Target, a DUF937 domain-containing protein from Hyphomicrobiales: MGILDGLLGNVLSALKGQGSSPEALGETLNKALANTQFGSLDGVLSQLQSSGLGTQVASWLGQGDNLPISADELRSALGNEQLQKLGTQLGIPMDQVGELLAKVLPPTVDKLSPDGMLKPPIGPTPG
Binder, a 65-residue minibinder, as the starting design: SKKKKMSKKMKQQMTQQLEIMQFMLLVLKMFKGKGGDKKFRKNMKKMFKKHLKKYMKMMMKFLNQ

Predicted structure:
Amino acid sequence: MGILDGLLGNVLSALKGQGSSPEALGETLNKALANTQFGSLDGVLSQLQSSGLGTQVASWLGQGDNLPISADELRSALGNEQLQKLGTQLGIPMDQVGELLAKVLPPTVDKLSPDGMLKPPIGPTPG
Amino acid sequence: SKKKKMSKKMKQQMTQQLEIMQFMLLVLKMFKGKGGDKKFRKNMKKMFKKHLKKYMKMMMKFLNQ
């Protein structure tokens, strides 16, 4: 049983080193998005704007309150094929990726755009 | 005394699994203590536990083959 205890300890130690930061979330999302047609958070925002969700995107980039976005709006704008690719990279079943993004995108974009433009993530990691 | 060398493919899969779990912890920390997100947080915790089990299962398989 020492091997299992050692493995669990190693996993927990590797996971505890992460701080809660928008930069770390943005980096992880950009890495996962590199395997989609969007390529990055910027690519996702461009697609949302092209799909009629520009008001929501502008609210996340701007000062003030973030407008919400729904999982259904994300599925319609981004498409099931690309959400499935993203879900595989993030370990999320495809039917839940829309809800994840609906919860995570507004605060992540808001925190990464203090001057109205997305800050580049620190060192994107190719996947 | 039989130590197997982990293949490049298996090492890559194990690393990916750790990155998935790290992502889920970042999300859980972002939504800690926020009302109205209880179902979302519960689902994220469930997925984290699923991936932890998968990681441990892969390591046990490697050690026991």

The target offers a mostly hydrophobic surface built from several helices. L7, V11 and L15 lie on one stretch, A24, L25 and T28 on another, and L90, L100 and V104 further along the chain. A short loop, G91-I92-P93, interrupts the helices, and polar or charged residues (K31, Q96, E99, K103) sit among the greasy ones.

The binder answers with two helices. On helix 1, F23 packs against the target's L25, T28, L29, L90 and L100, while I20, L26, V27 and F31 add further hydrophobic contacts and E19 forms a salt bridge with K31. On helix 2, F40 and M44 pack on L100, and N43 hydrogen-bonds to Q96. D37, in the connecting loop, pairs with K103.

The structures and binding effects described here are all computed; they are plausible, but nobody has measured them. Each mutant is compared with the baseline, the best design so far, which at first is the starting design.

### Mutant M44F/Y55L

The complex between the target and the M44F/Y55L variant is predicted to bind less tightly than the baseline, which stays in place. Both positions are on helix 2. F44 keeps M44's contact with the target's L100 and adds I92, but L55 loses Y55's packing on V11. Contacts from Q22, N43 and F48 also disappear. The wider losses may outweigh the gain at I92, though the two mutations can't be separated.

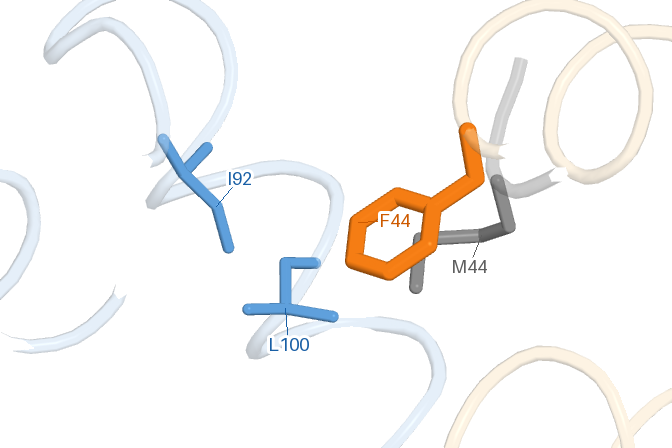
M44F in close-up, with the old side chain gray, the new one orange and the target's I92 and L100 blue. Dashes in these pictures mark polar contacts in a single prediction; the discussion ignores those that don't recur across predictions.

### Mutant F40N/M47I

The F40N/M47I variant is predicted to bind about on par with the baseline, and it is not carried forward. On helix 2, F40 packs on the target's L100 and K103; N40 turns to E99 instead, with a hydrogen bond. I47 trades M47's contact with I92 for P93 and Q96. N43 loses its hydrogen bond to Q96 but now packs there. The new polar contact may offset the lost hydrophobic one.

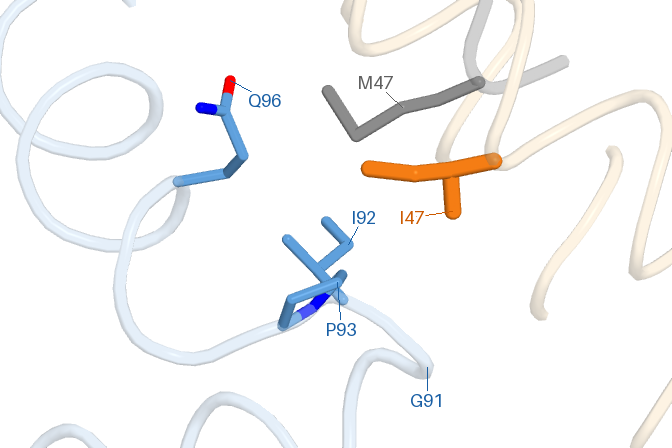
M47I beside the target's G91, I92, P93 and Q96.

### Mutant V27A/F40L

Binding after V27A/F40L is predicted to be much weaker, so the baseline holds. In the baseline, V27 on helix 1 packs on the target's L100 and V104, and F40 on helix 2 reaches L100 and K103. The model places neither replacement reliably. Both mutations shrink a hydrophobic side chain near L100, which plausibly leaves that area underfilled; which one matters more is unknown.

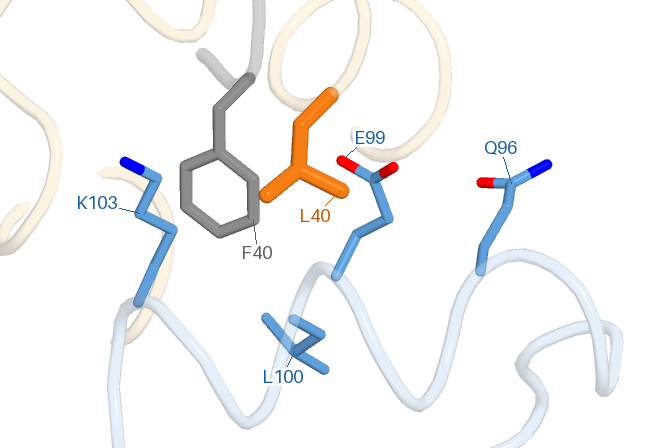
F40L with the target's Q96, E99, L100 and K103.

### Mutant E19L/L52W

The complex between the target and the E19L/L52W variant is predicted to bind about as tightly as the baseline, which is retained. On helix 1, L19 gives up E19's salt bridge with the target's K31 and packs on L7. On helix 2, L52 has only a marginal contact with V11, and W52 has no lasting one. Q16 gains a hydrogen bond to the backbone of T88, while Q22, M44 and M59 lose contacts. A hydrophobic contact may be standing in for the lost charge pair.

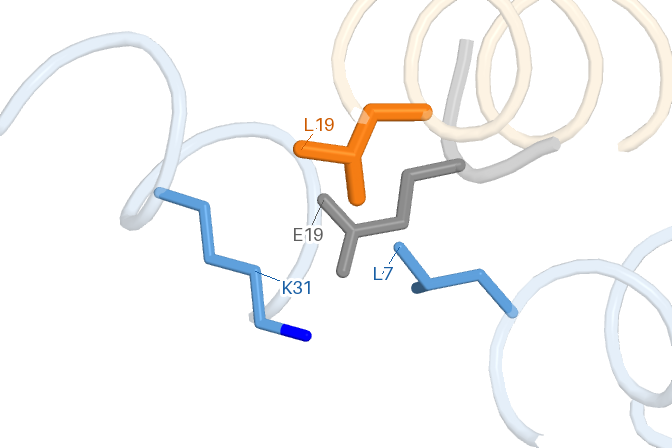
E19L and the target's L7 and K31.

### Mutant K29S/M56Y

The K29S/M56Y variant is predicted to bind about as well as the baseline, and the baseline is kept. On helix 1, S29 still packs on the target's S20, as K29 does. On helix 2, Y56 loses M56's contacts with L4, L7 and L8, and M60 lets go of L4. This outer hydrophobic patch apparently contributes little, at least in this pairing.

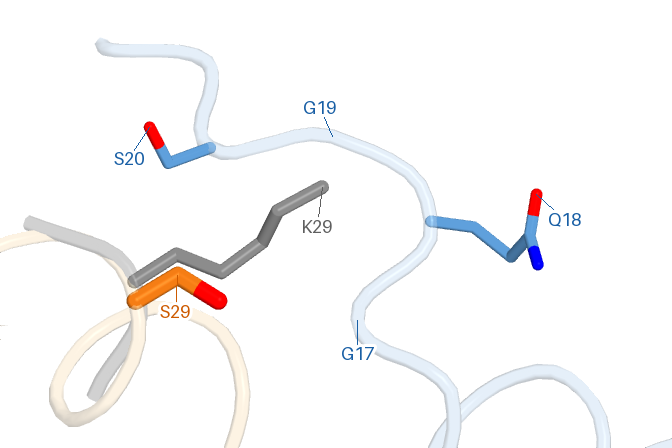
K29S near the target's G17, Q18, G19 and S20.

### Mutant E19K/M24E

Binding after E19K/M24E is predicted to be weaker, and the baseline does not change. E19 pairs with the target's K31, whereas K19 brings a second positive charge to the same spot, so repulsion is a likely contributor. M24, also on helix 1, lies at the edge of L90, G91 and I92. Neither new side chain has a dependable modelled position, so the share due to M24E is unclear.

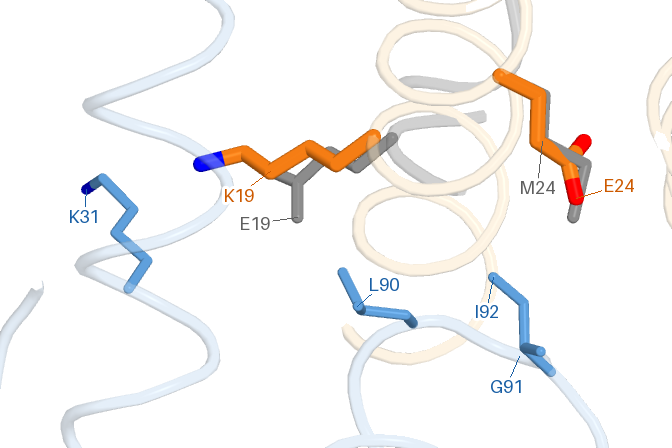
M24E and E19K with the target's K31, L90, G91 and I92.

### Mutant I20A/F40R

The complex between the target and the I20A/F40R variant is predicted to bind far less tightly than the baseline, which remains the reference. I20 on helix 1 packs on the target's L90 and G91, and F40 on L100 and K103. A20 is much smaller, and R40 puts a positive charge near K103. Either change could hurt, but with both side chains uncertain in the model, the contacts can't settle it.

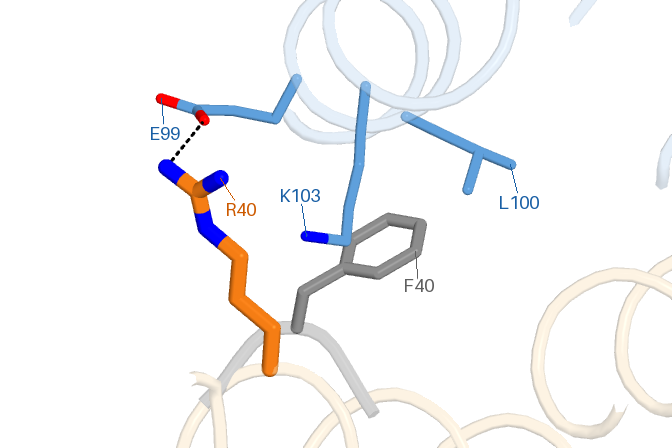
F40R and the target's E99, L100 and K103.

### Mutant L25M/F40K

The L25M/F40K variant is predicted to bind much more weakly than the baseline, so it is dropped. L25 on helix 1 packs on the target's L15, and methionine is a modest change there. K40 is a larger one: it replaces an aromatic ring with a positive charge near K103, a plausible source of trouble. The model fixes neither new side chain with confidence.

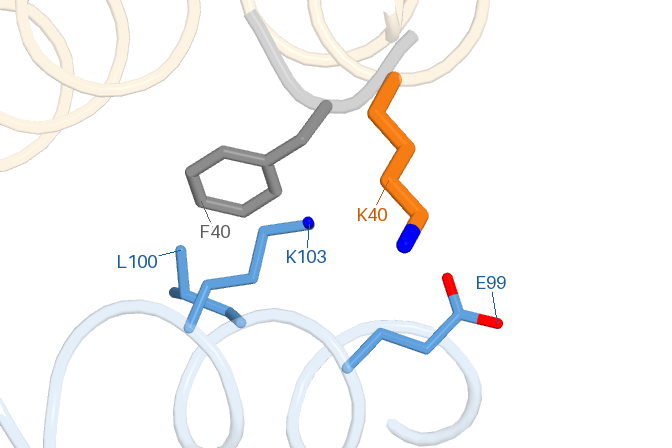
F40K alongside the target's E99, L100 and K103.

### Mutant E19D/F40W

Binding after E19D/F40W is predicted to be weaker, and the baseline carries on. D19 preserves the salt bridge with the target's K31. W40 still packs on K103 but loses F40's contact with L100. That lost hydrophobic contact may explain the drop, although the shorter acid at 19 could also contribute.

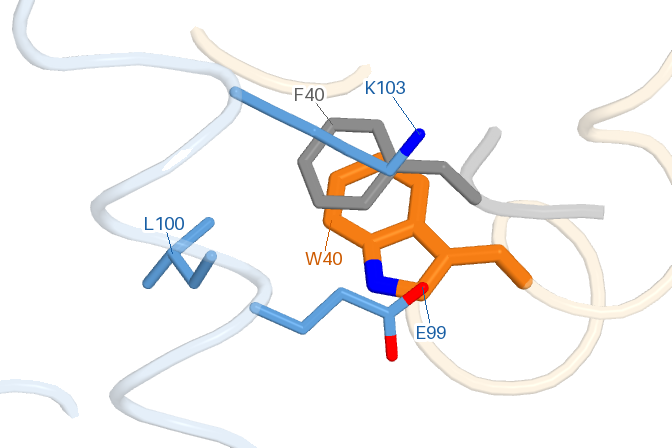
F40W facing the target's E99, L100 and K103.

### Mutant Q22L/Y55E

The complex between the target and the Q22L/Y55E variant is predicted to bind about as tightly as the baseline, which is not replaced. On helix 1, Q22 touches the target's L15 and Q18; L22 packs on N10, V11 and T28 instead. On helix 2, E55 drops Y55's contact with V11. L18 and E19 gain L7, while M59 loses it. The hydrophobic gains and losses may roughly cancel.

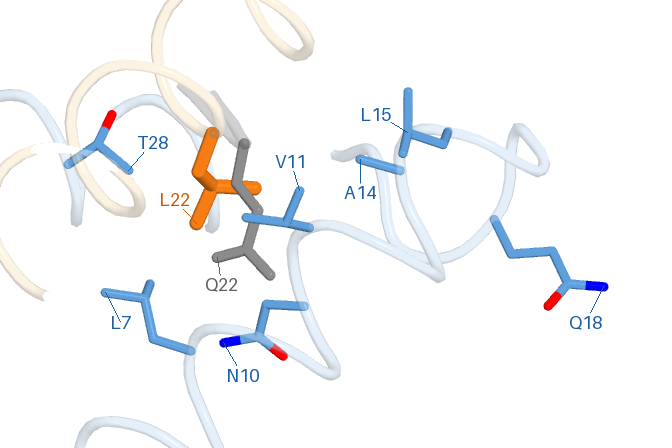
Q22L among the target's L7, N10, V11, A14, L15, Q18 and T28.

### Mutant I20D/L25M

The I20D/L25M variant is predicted to bind less tightly than the baseline, which stands. D20 remains against the target's L90 and G91, where I20 packs, but it sets a charge beside a leucine, a likely penalty. M25 keeps only a faint contact with L15. F23 gains I92, yet N43 loses its hydrogen bond to Q96.

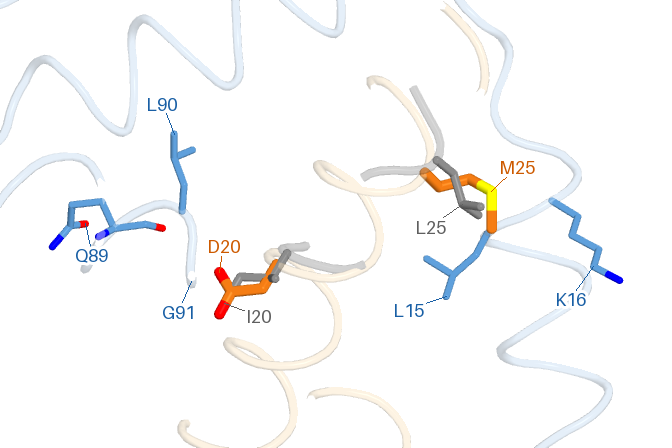
I20D and L25M with the target's L15, K16, Q89, L90 and G91.

### Mutant N43M/M58L

Binding after N43M/M58L is predicted to be about the same, and the baseline is left as it was. On helix 2, N43 hydrogen-bonds to the target's Q96, while M43 only packs on it. Position 58 has no lasting target contact before or after. M47 gains P93 and Q96, which may make up for the lost hydrogen bond.

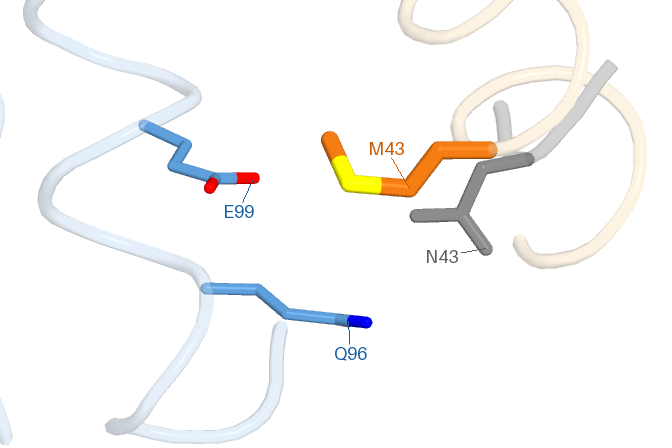
N43M near the target's Q96 and E99.

### Mutant F23Y/M30L

The complex between the target and the F23Y/M30L variant is predicted to bind far less tightly than the baseline, so nothing is carried forward. F23 on helix 1 packs on five target residues: L25, T28, L29, L90 and L100. Y23 adds a hydroxyl group in this largely hydrophobic setting, a plausible cost. M30, which packs on L25 and P107, changes too, and neither new side chain is placed reliably.

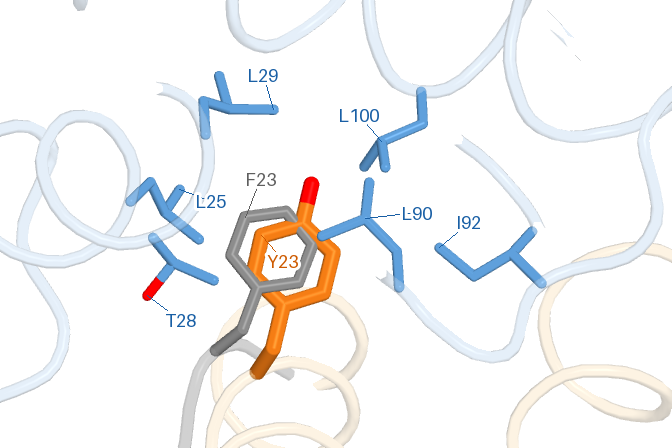
F23Y surrounded by the target's L25, T28, L29, L90, I92 and L100.

### Mutant L26I/D37W

The L26I/D37W variant is predicted to bind less tightly than the baseline, which is kept. I26 on helix 1 holds on to the target's L25 and picks up S20, but loses L26's contacts with Q18 and A24. In the loop, W37 packs on K103, where D37 forms a salt bridge. Losing that charge pair is a reasonable suspect, but L26I may share the blame.

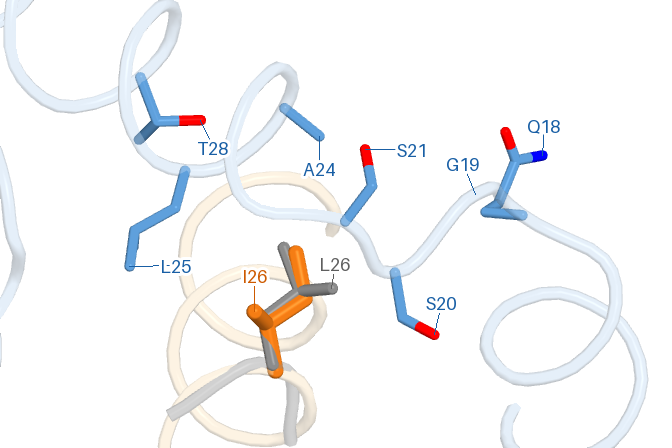
L26I against the target's Q18, G19, S20, S21, A24, L25 and T28.

### Mutant I20V/L26M

Binding after I20V/L26M is predicted to be weaker, and the baseline persists. V20 still packs on the target's L90 and G91, as I20 does. M26 keeps A24 and L25 and swaps Q18 for G19. With the contacts so nearly preserved, they don't explain the result.

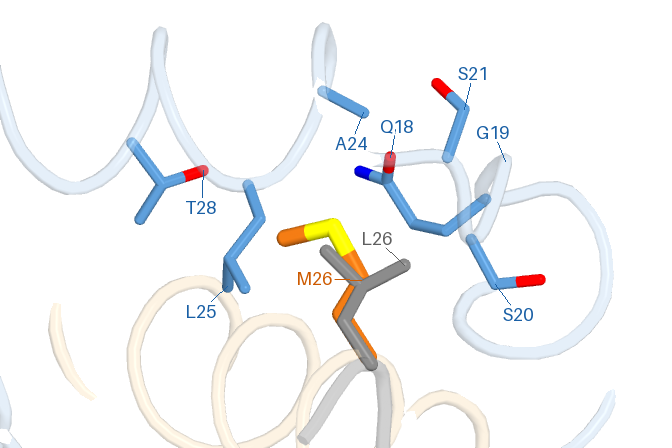
L26M beside the target's Q18, G19, S20, S21, A24, L25 and T28.

### Mutant E19K/F40T

The complex between the target and the E19K/F40T variant is predicted to bind less tightly than the baseline, which is unchanged. K19 loses the salt bridge with the target's K31 and finds no lasting contact. T40, much smaller than F40, only grazes L100 and K103. Like charges at 19 and lost bulk at 40 both fit the result, and the pairing can't divide them.

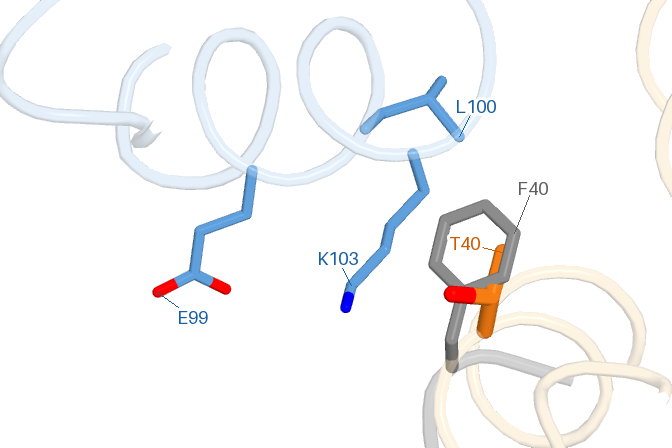
F40T and the target's E99, L100 and K103.

### Mutant M24H/M47N

The M24H/M47N variant is predicted to bind more tightly than the baseline, and it becomes the new baseline. On helix 1, M24 makes only slight contact around the target's loop, while H24 packs on G91 and I92. On helix 2, N47 exchanges M47's contact with I92 for packing on P93 and a hydrogen bond to Q96. N43 gives up its own hydrogen bond to Q96 but now packs there. Better engagement of the loop and its polar neighbor may help; neither mutation is tested alone.

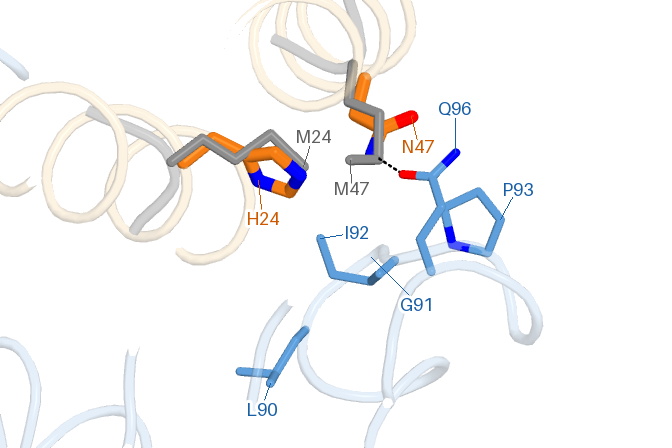
M47N and M24H around the target's L90, G91, I92, P93 and Q96.

### Mutant F23W/N43H

Binding after F23W/N43H is predicted to be much weaker than that of the new baseline, which is retained. W23 touches the same six target residues as F23: L25, T28, L29, L90, I92 and L100. H43 still packs on Q96. Only N47's contact with P93 is lost, which seems too little to account for so large a drop. Tryptophan's extra bulk may strain the packing, but the contacts don't show it.

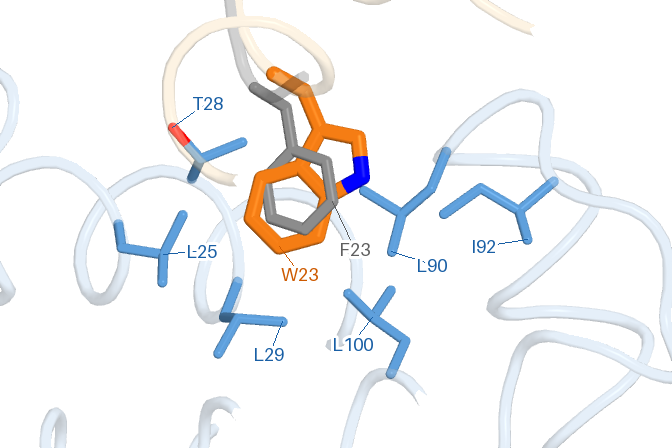
F23W with the target's L25, T28, L29, L90, I92 and L100.

### Mutant E19F/K29E

The complex between the target and the E19F/K29E variant is predicted to bind more tightly than the baseline, and it takes over as the baseline. On helix 1, F19 gives up E19's salt bridge with the target's K31 but packs on both T28 and K31. E29 loses K29's contact with S20. Q16 gains a hydrogen bond to the backbone of Q89, and Q22 loses L15. The added aromatic packing at 19 is a plausible benefit, though K29E may also play a part.

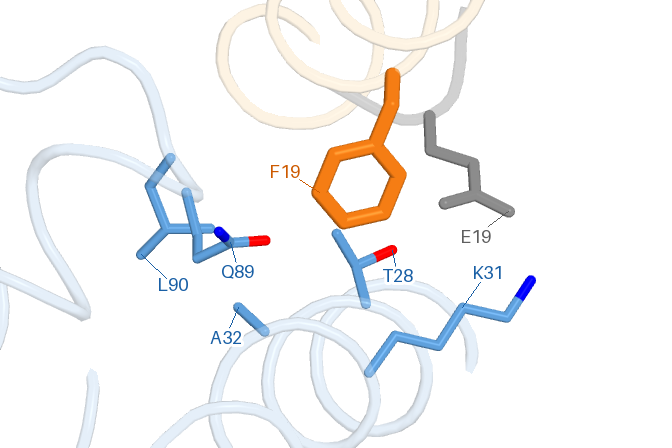
E19F and the target's T28, K31, A32, Q89 and L90.

### What this target wants

The best design overall is this last one, which combines E19F, M24H, K29E and M47N. It is predicted to bind far more tightly than the starting design.

Final binder: SKKKKMSKKMKQQMTQQLFIMQFHLLVLEMFKGKGGDKKFRKNMKKNFKKHLKKYMKMMMKFLNQ

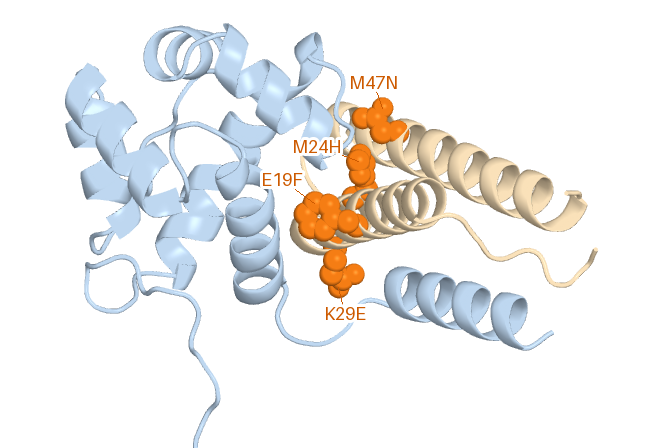
The whole final complex, with the target pale blue, the binder pale orange and the side chains that differ from the start shown as orange spheres.

The predictions favor a hydrophobic core on helix 1. F23 is its center, spanning the target's L25, T28, L29, L90, I92 and L100; both Y and W there came with large predicted losses, each alongside a second mutation. I20 and L26 are best left alone too, since every mutant that changed either was predicted to be weaker.

On helix 2, F40 suits L100 and K103. Pairs carrying L, R, K, W or T there were all predicted to be weaker, while N, which contacts E99 instead, held level when paired with M47I. Positive charge near K103 looks unwise, whereas D37 can pair with it.

Position 19 tolerates more than its salt bridge suggests. Leucine held level and phenylalanine came with a predicted gain, but lysine, facing K31, appeared only in pairs predicted to be weaker. Around the G91-I92-P93 loop and Q96, the predictions favor H24 and N47 together, with credit still unshared. Position 56 looks more forgiving, as M56Y lost its target contacts in a mutant that held level. Position 55 is less clear: Y55E held level, but Y55L sat in a weaker predicted pair.

Because every mutant carried two mutations, these are preferences, not proofs. Testing E19F, K29E, M24H and M47N singly would show which of them matter.